# Antibody variants against a TF-B3 domain-containing protein

The target is a TF-B3 domain-containing protein from Salicaceae: MEQVAMEKALSKSDATNNRMELPMESLRNFPIPDGQNYFEFVAMDTVDRPWEFKVSTRNEGKYKKPWMSGQWGSYAHEKGLKKGDRVKLIMQVEGNGVRSYRITAERNLAMGIWIPVEDFAS

Starting antibody Fv, with heavy and light chains each numbered sequentially: VH: QVQLVQSGAEVKKPGASVKVSCKASGYTGTDGQINWMRQAPGQGLEWMGWISLSDGDATYADKFQGRVTFTLDTSISTAYMELSRLRSDDTAVYYCARVIEDDDDDDPVKMIWGQGTLVTVSS VL: DVVMTQSPLSLPVTLGQPASISCRSSQSLLYRNGFNLLHWYLQKPGQSPQLLIYLASNRASGVPDRFSGSGSGTDFTLKISRVEAEDVGVYYCMQALELPATFGQGTKLEIK

Here is the predicted structure of the unmutated complex.
Amino acid sequence: MEQVAMEKALSKSDATNNRMELPMESLRNFPIPDGQNYFEFVAMDTVDRPWEFKVSTRNEGKYKKPWMSGQWGSYAHEKGLKKGDRVKLIMQVEGNGVRSYRITAERNLAMGIWIPVEDFAS
Amino acid sequence: QVQLVQSGAEVKKPGASVKVSCKASGYTGTDGQINWMRQAPGQGLEWMGWISLSDGDATYADKFQGRVTFTLDTSISTAYMELSRLRSDDTAVYYCARVIEDDDDDDPVKMIWGQGTLVTVSS
Amino acid sequence: DVVMTQSPLSLPVTLGQPASISCRSSQSLLYRNGFNLLHWYLQKPGQSPQLLIYLASNRASGVPDRFSGSGSGTDFTLKISRVEAEDVGVYYCMQALELPATFGQGTKLEIK
């Protein structure tokens, strides 16, 4: 069963840095193992290219502050992402309990309609 | 249900300014844009530009650059369009519009338009 | 600016019959991601416009399946398989590839 694991319109910082801030409510979809503060996973983009991502937390006083890093900077650069682009991670739990992830990016160009920012295969 | 409710009709003299409001009611996200269009009497639609809901950045059609300003007041869920140095050919119905998505619908994209605001410019 | 040309400008149709509206652009609307940035709107008498078809061929929420869009590049078509009384109004195509976004002149559909 597919579900949206994370959805966010990027800040300027998200689009330009080597990490993005993960929405706090999304953290449950990236189960950090006991004894560590990060979860690594692979997400496939719309042309089935794999990207390695890392969701991590650190305490900022009393609260977690989750981030996504790993190949985030490379992904954002290759897709030409900018402030306001919408990124989604879509998760599926397989029959064996393993999670699989896909990543998409969209831009709001067409009179408020979101369109994919990825190049099509030619 | 999401609705966009615009301010009432206005009559203006040439050289004046007008400010049209567009208030969102119902639940709306903070991504996307408010688009502004106008329609002169008996004519087709004309796009004026948009304003981004996430950061208030505005894009204007070149024809209106320097005369139109889009703003947001997020505390009252209201977008504004101000058009200055009005001319008689600015007489039109002005519309705001926004796209929303319904994740539970087979056809998820819906565009919500305000009811329109008639601005009449006459001497 | 990209010029959008509709044909016909006036379209009298008998109830229950099909209707077809052509829209042509002065340049290709095919975006590099494979989507055509072309939308169709209906403005019913006395109402605000409403989105019918987005990205050339996708029906907007609540739009009946008798409406369909097709075409690519510079040539686009809106079809109504069986016209109903509620379909009366002015139909506009619009390109969203280049700024400023531009509309066609409109096609007035009437029941004869």

All structures and binding outcomes here are computed, and none has been measured experimentally.

## Heavy CDR3 and light CDR1

Problem: Does the heavy E101Y variant outperform the starting design?

Solution: No, they are predicted to perform alike, so the start stays. Heavy Glu101 forms a salt bridge with target Arg86, whereas tyrosine rests against target Trp114 and hydrogen-bonds to its backbone. Heavy Val109 also reaches target Ile113. The exchange appears even.

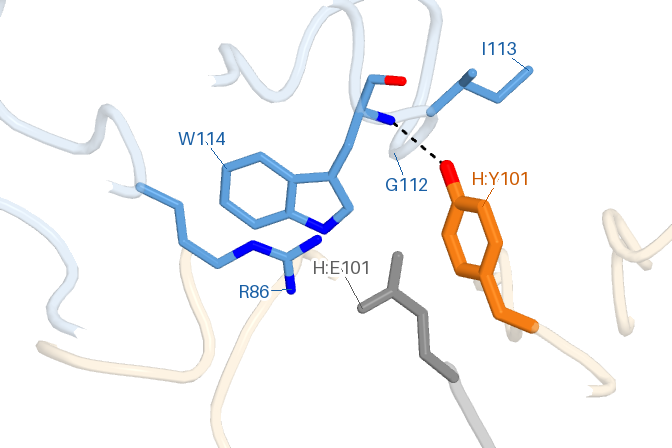
Heavy E101Y, with the old side chain gray, the new one orange, and target residues, including Arg86 and Trp114, blue. Throughout, dashed lines are the polar contacts of just the one model drawn; a bond that most other predictions lack is treated as absent in the text.

Problem: Does light G34R improve recognition of the target?

Solution: Yes, predicted recognition improves, and the mutation is kept. Light Gly34 only grazes target Phe120, while arginine forms a salt bridge with target Asp119. Light Arg32 gains contact with target Val117, though light Asn33 loses its hydrogen bond to the backbone of target Pro116. A side chain that reaches this target loop may help, whether or not its charge matters.

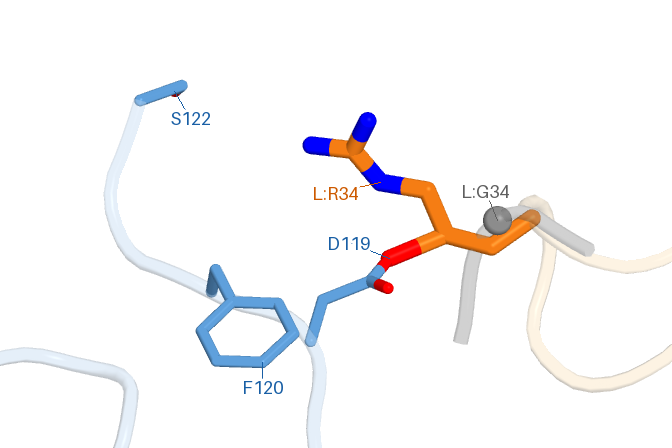
Light G34R with target Asp119 and Phe120.

Problem: Is light F35P a gain or a loss for binding?

Solution: A predicted loss, so light Phe35 stays. Its ring covers target Ile115 and Pro116, while proline makes no steady contact. Light Tyr31 shifts from target Ile115 to Phe120, and light Arg32 lets go of target Val117. Removing the ring probably costs hydrophobic packing and disturbs its neighbours.

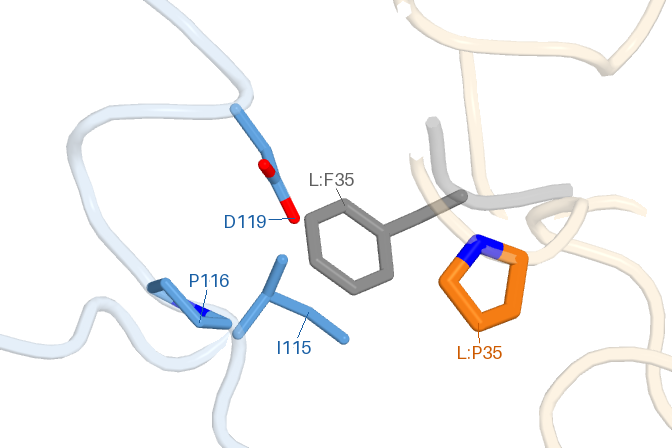
Light F35P with target Ile115 and Pro116.

## Around target Met111 and Gly112

Problem: What happens to affinity when heavy V99P is introduced?

Solution: Predicted affinity falls, and the mutation is dropped. Heavy Val99 touches target Gly112 and Ile113, but proline keeps only the glycine contact. Losing the hydrophobic pairing with isoleucine is a plausible cause.

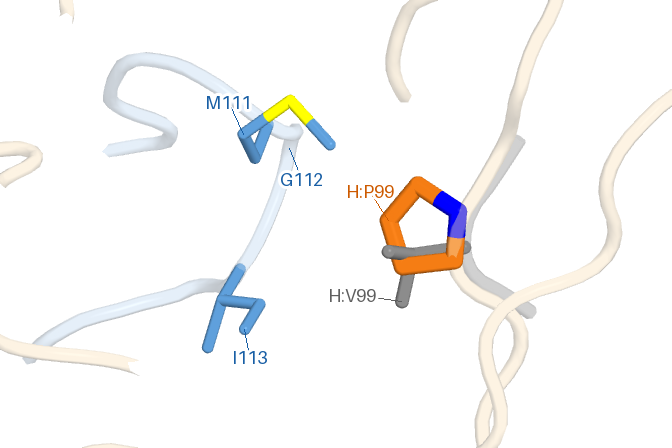
Heavy V99P with target Gly112 and Ile113.

Problem: Does the heavy N35Y variant outperform the best design so far?

Solution: No, it is predicted to underperform by a wide margin, so heavy Asn35 stays. Asparagine sits against target Met111 and hydrogen-bonds to its backbone. With tyrosine, the complex cannot be modelled reliably, leaving its contacts unknown. The ring may be too large for this space.

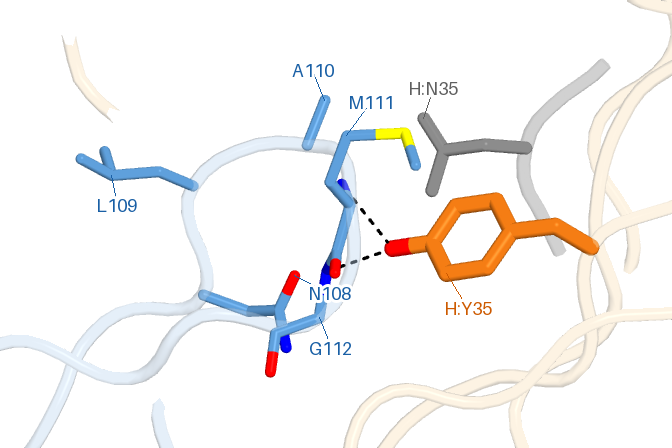
Heavy N35Y with target Ala110, Met111 and Gly112.

## The flanks of the target's Asn108–Pro116 segment

Problem: Does light L37I improve recognition of the target?

Solution: Yes, modelled recognition improves, and the mutation joins light G34R. Both side chains touch target Leu109 and Ile115, so their own contacts do not explain the gain. Elsewhere, light Tyr31 gains a hydrogen bond to target Arg107 and heavy Trp47 meets target Ala110, although heavy Glu101 nears the like-charged target Glu106 and heavy Asp55 loses packing against target Lys83. Isoleucine's branching may subtly reseat the interface.

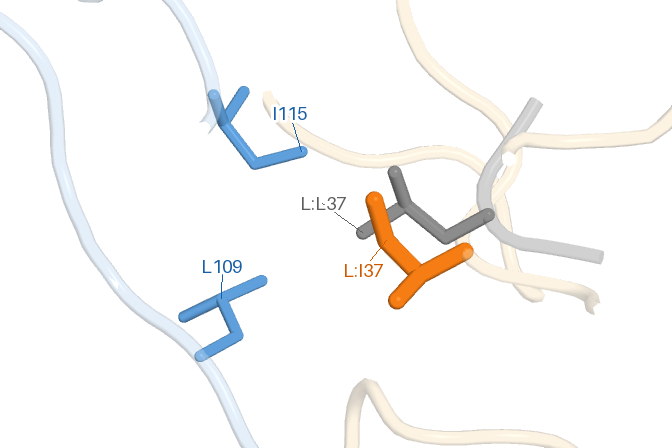
Light L37I with target Leu109 and Ile115.

Problem: Is heavy G32N a gain or a loss for binding?

Solution: The prediction is a wash, so heavy Gly32 stays. Glycine only brushes target Asn108 and Trp114. Asparagine hydrogen-bonds to target Asn108 and the Gly112 backbone, and heavy Gln33 and Glu101 add hydrogen bonds too. Losses seem to offset this: heavy Asp31 leaves target Arg86 and Trp114, and heavy Val99 leaves target Ile113.

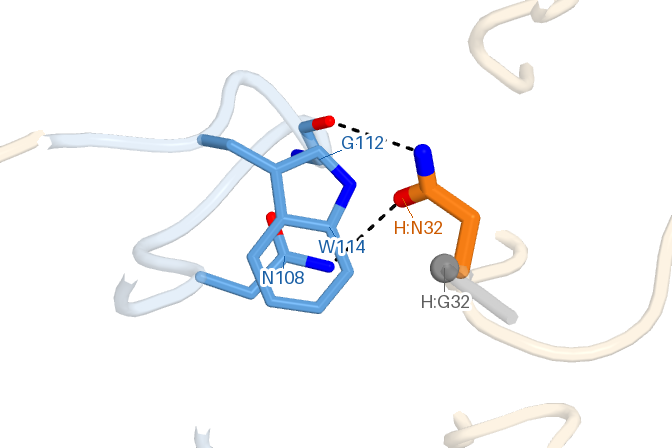
Heavy G32N with target Asn108, Gly112 and Trp114.

Problem: What happens to affinity with heavy G32L?

Solution: Computed affinity falls, and glycine stays. Leucine adds packing against target Ala9 and Trp114, but heavy Asp31 again loses its contacts. A larger residue here may displace that neighbour, and leucine, unlike asparagine, cannot compensate with side-chain hydrogen bonds.

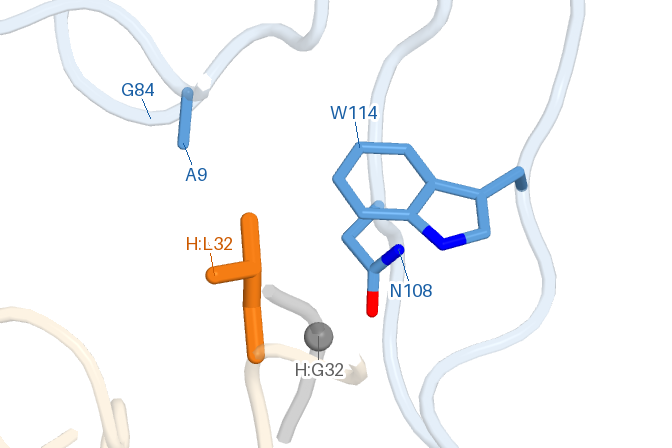
Heavy G32L with target Ala9, Asn108 and Trp114.

Problem: Does the light F35Y variant outperform the best design so far?

Solution: No, their predicted binding is alike, and light Phe35 remains. Tyrosine keeps the contacts with target Ile115 and Pro116 but loses Phe120. Together with the proline variant, this suggests that a ring over the first two residues is what counts.

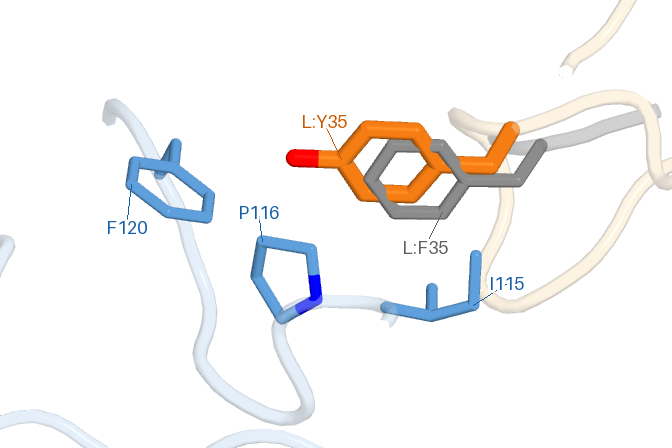
Light F35Y with target Ile115, Pro116 and Phe120.

Problem: Does light L55I improve recognition of the target?

Solution: No, predicted recognition is about the same, so light Leu55 remains in CDR2. Both isomers lie against target Ile113 and Ile115, and this hydrophobic patch seems to accept either shape.

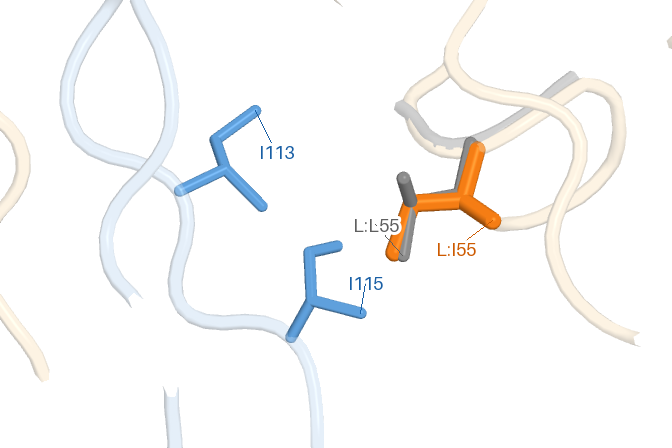
Light L55I with target Ile113 and Ile115.

## Heavy CDR1 and the target's N-terminal strand

Problem: Is heavy D31I a gain or a loss for binding?

Solution: A predicted gain, carried forward with light G34R + L37I. Heavy Asp31 touches target Trp114 and forms a salt bridge with target Arg86, but also sits near the negative target Glu7. Isoleucine gives up the bridge, keeps the tryptophan contact and settles along target Glu7, Lys8 and Ala9. Broader packing and relief of repulsion probably outweigh the lost charge pair.

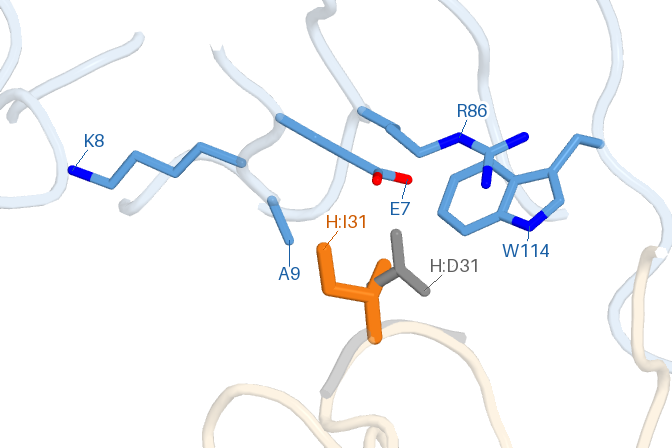
Heavy D31I with target Glu7, Lys8, Ala9, Arg86 and Trp114.

## Light CDR3 and CDR1

Problem: What happens to affinity when light M94I is introduced?

Solution: Expected affinity holds steady, and light Met94 stays. Either residue contacts target Met111, which light Tyr41 also reaches in the variant. Both nonpolar side chains appear adequate to line this pocket.

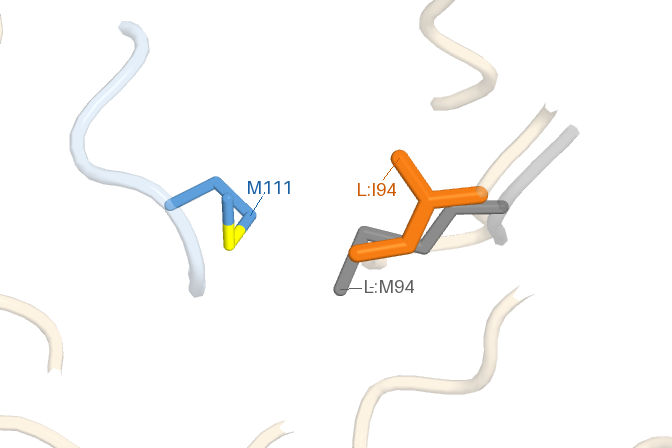
Light M94I with target Met111.

Problem: Does the light R34M variant outperform the best design so far?

Solution: No, they are predicted to bind alike, so light Arg34 stays. In this design arginine leans on target Phe120 without its earlier salt bridge, while methionine merely skims target Glu118. Positive charge therefore seems dispensable here.

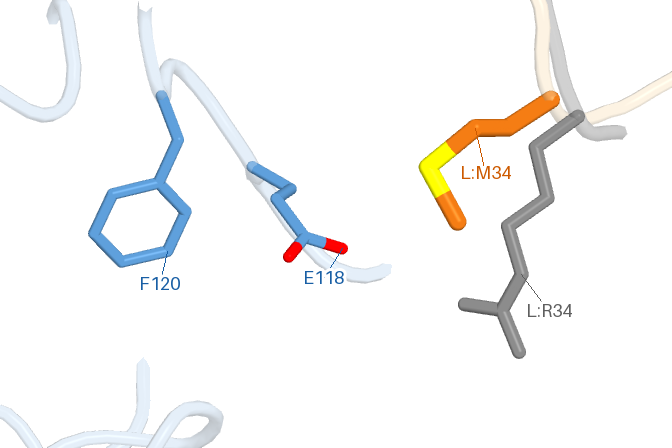
Light R34M with target Glu118 and Phe120.

Problem: Does light Y31W improve recognition of the target?

Solution: No, modelled recognition is essentially unaffected, and light Tyr31 stays. Tyrosine hydrogen-bonds to target Arg107 and touches target Leu109 and Ile115. Tryptophan replaces that bond with packing and loses the leucine contact. Among other shifts, heavy Asp105 gains a salt bridge with target Lys88, while heavy Ile31 leaves target Ala9. The changes apparently cancel.

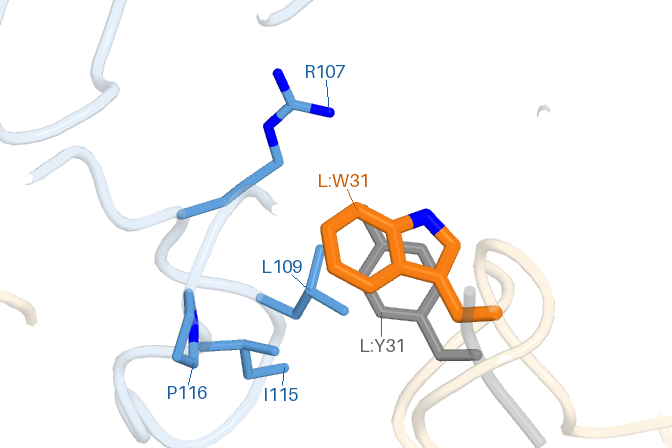
Light Y31W with target Arg107, Leu109 and Ile115.

## The whole interface

The best design combines heavy D31I with light G34R + L37I and is predicted to bind far better than the start: VH: QVQLVQSGAEVKKPGASVKVSCKASGYTGTIGQINWMRQAPGQGLEWMGWISLSDGDATYADKFQGRVTFTLDTSISTAYMELSRLRSDDTAVYYCARVIEDDDDDDPVKMIWGQGTLVTVSS VL: DVVMTQSPLSLPVTLGQPASISCRSSQSLLYRNRFNILHWYLQKPGQSPQLLIYLASNRASGVPDRFSGSGSGTDFTLKISRVEAEDVGVYYCMQALELPATFGQGTKLEIK

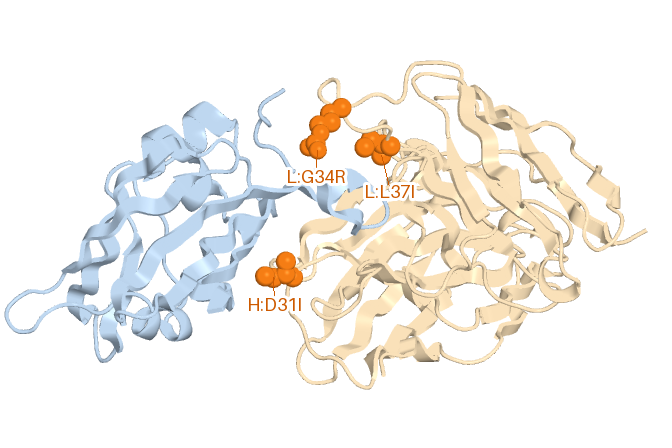
The final complex, with the target pale blue, the binder pale orange and the side chains that differ from the start as orange spheres.

The predictions favor a binder that surrounds target Met111 with heavy Asn35, Met37, Met111 and Trp113, plus methionine or isoleucine at light 94. Beside this pocket, they favor hydrophobic cover for target Leu109, Ile113, Ile115 and Pro116: heavy Val99, light Ile37, leucine or isoleucine at light 55, and aromatic rings at light 31 and 35.

At the edges, they prefer isoleucine to aspartate at heavy 31, and a long side chain, not necessarily charged, at light 34. Modelled salt bridges join heavy Asp55 and Asp57 to target Lys83, and heavy Glu101 to target Arg86, though tyrosine serves about as well at heavy 101. Glycine or asparagine suits heavy 32. The predictions argue against leucine there, proline at heavy 99 or light 35, and above all tyrosine in place of the compact, hydrogen-bonding heavy Asn35.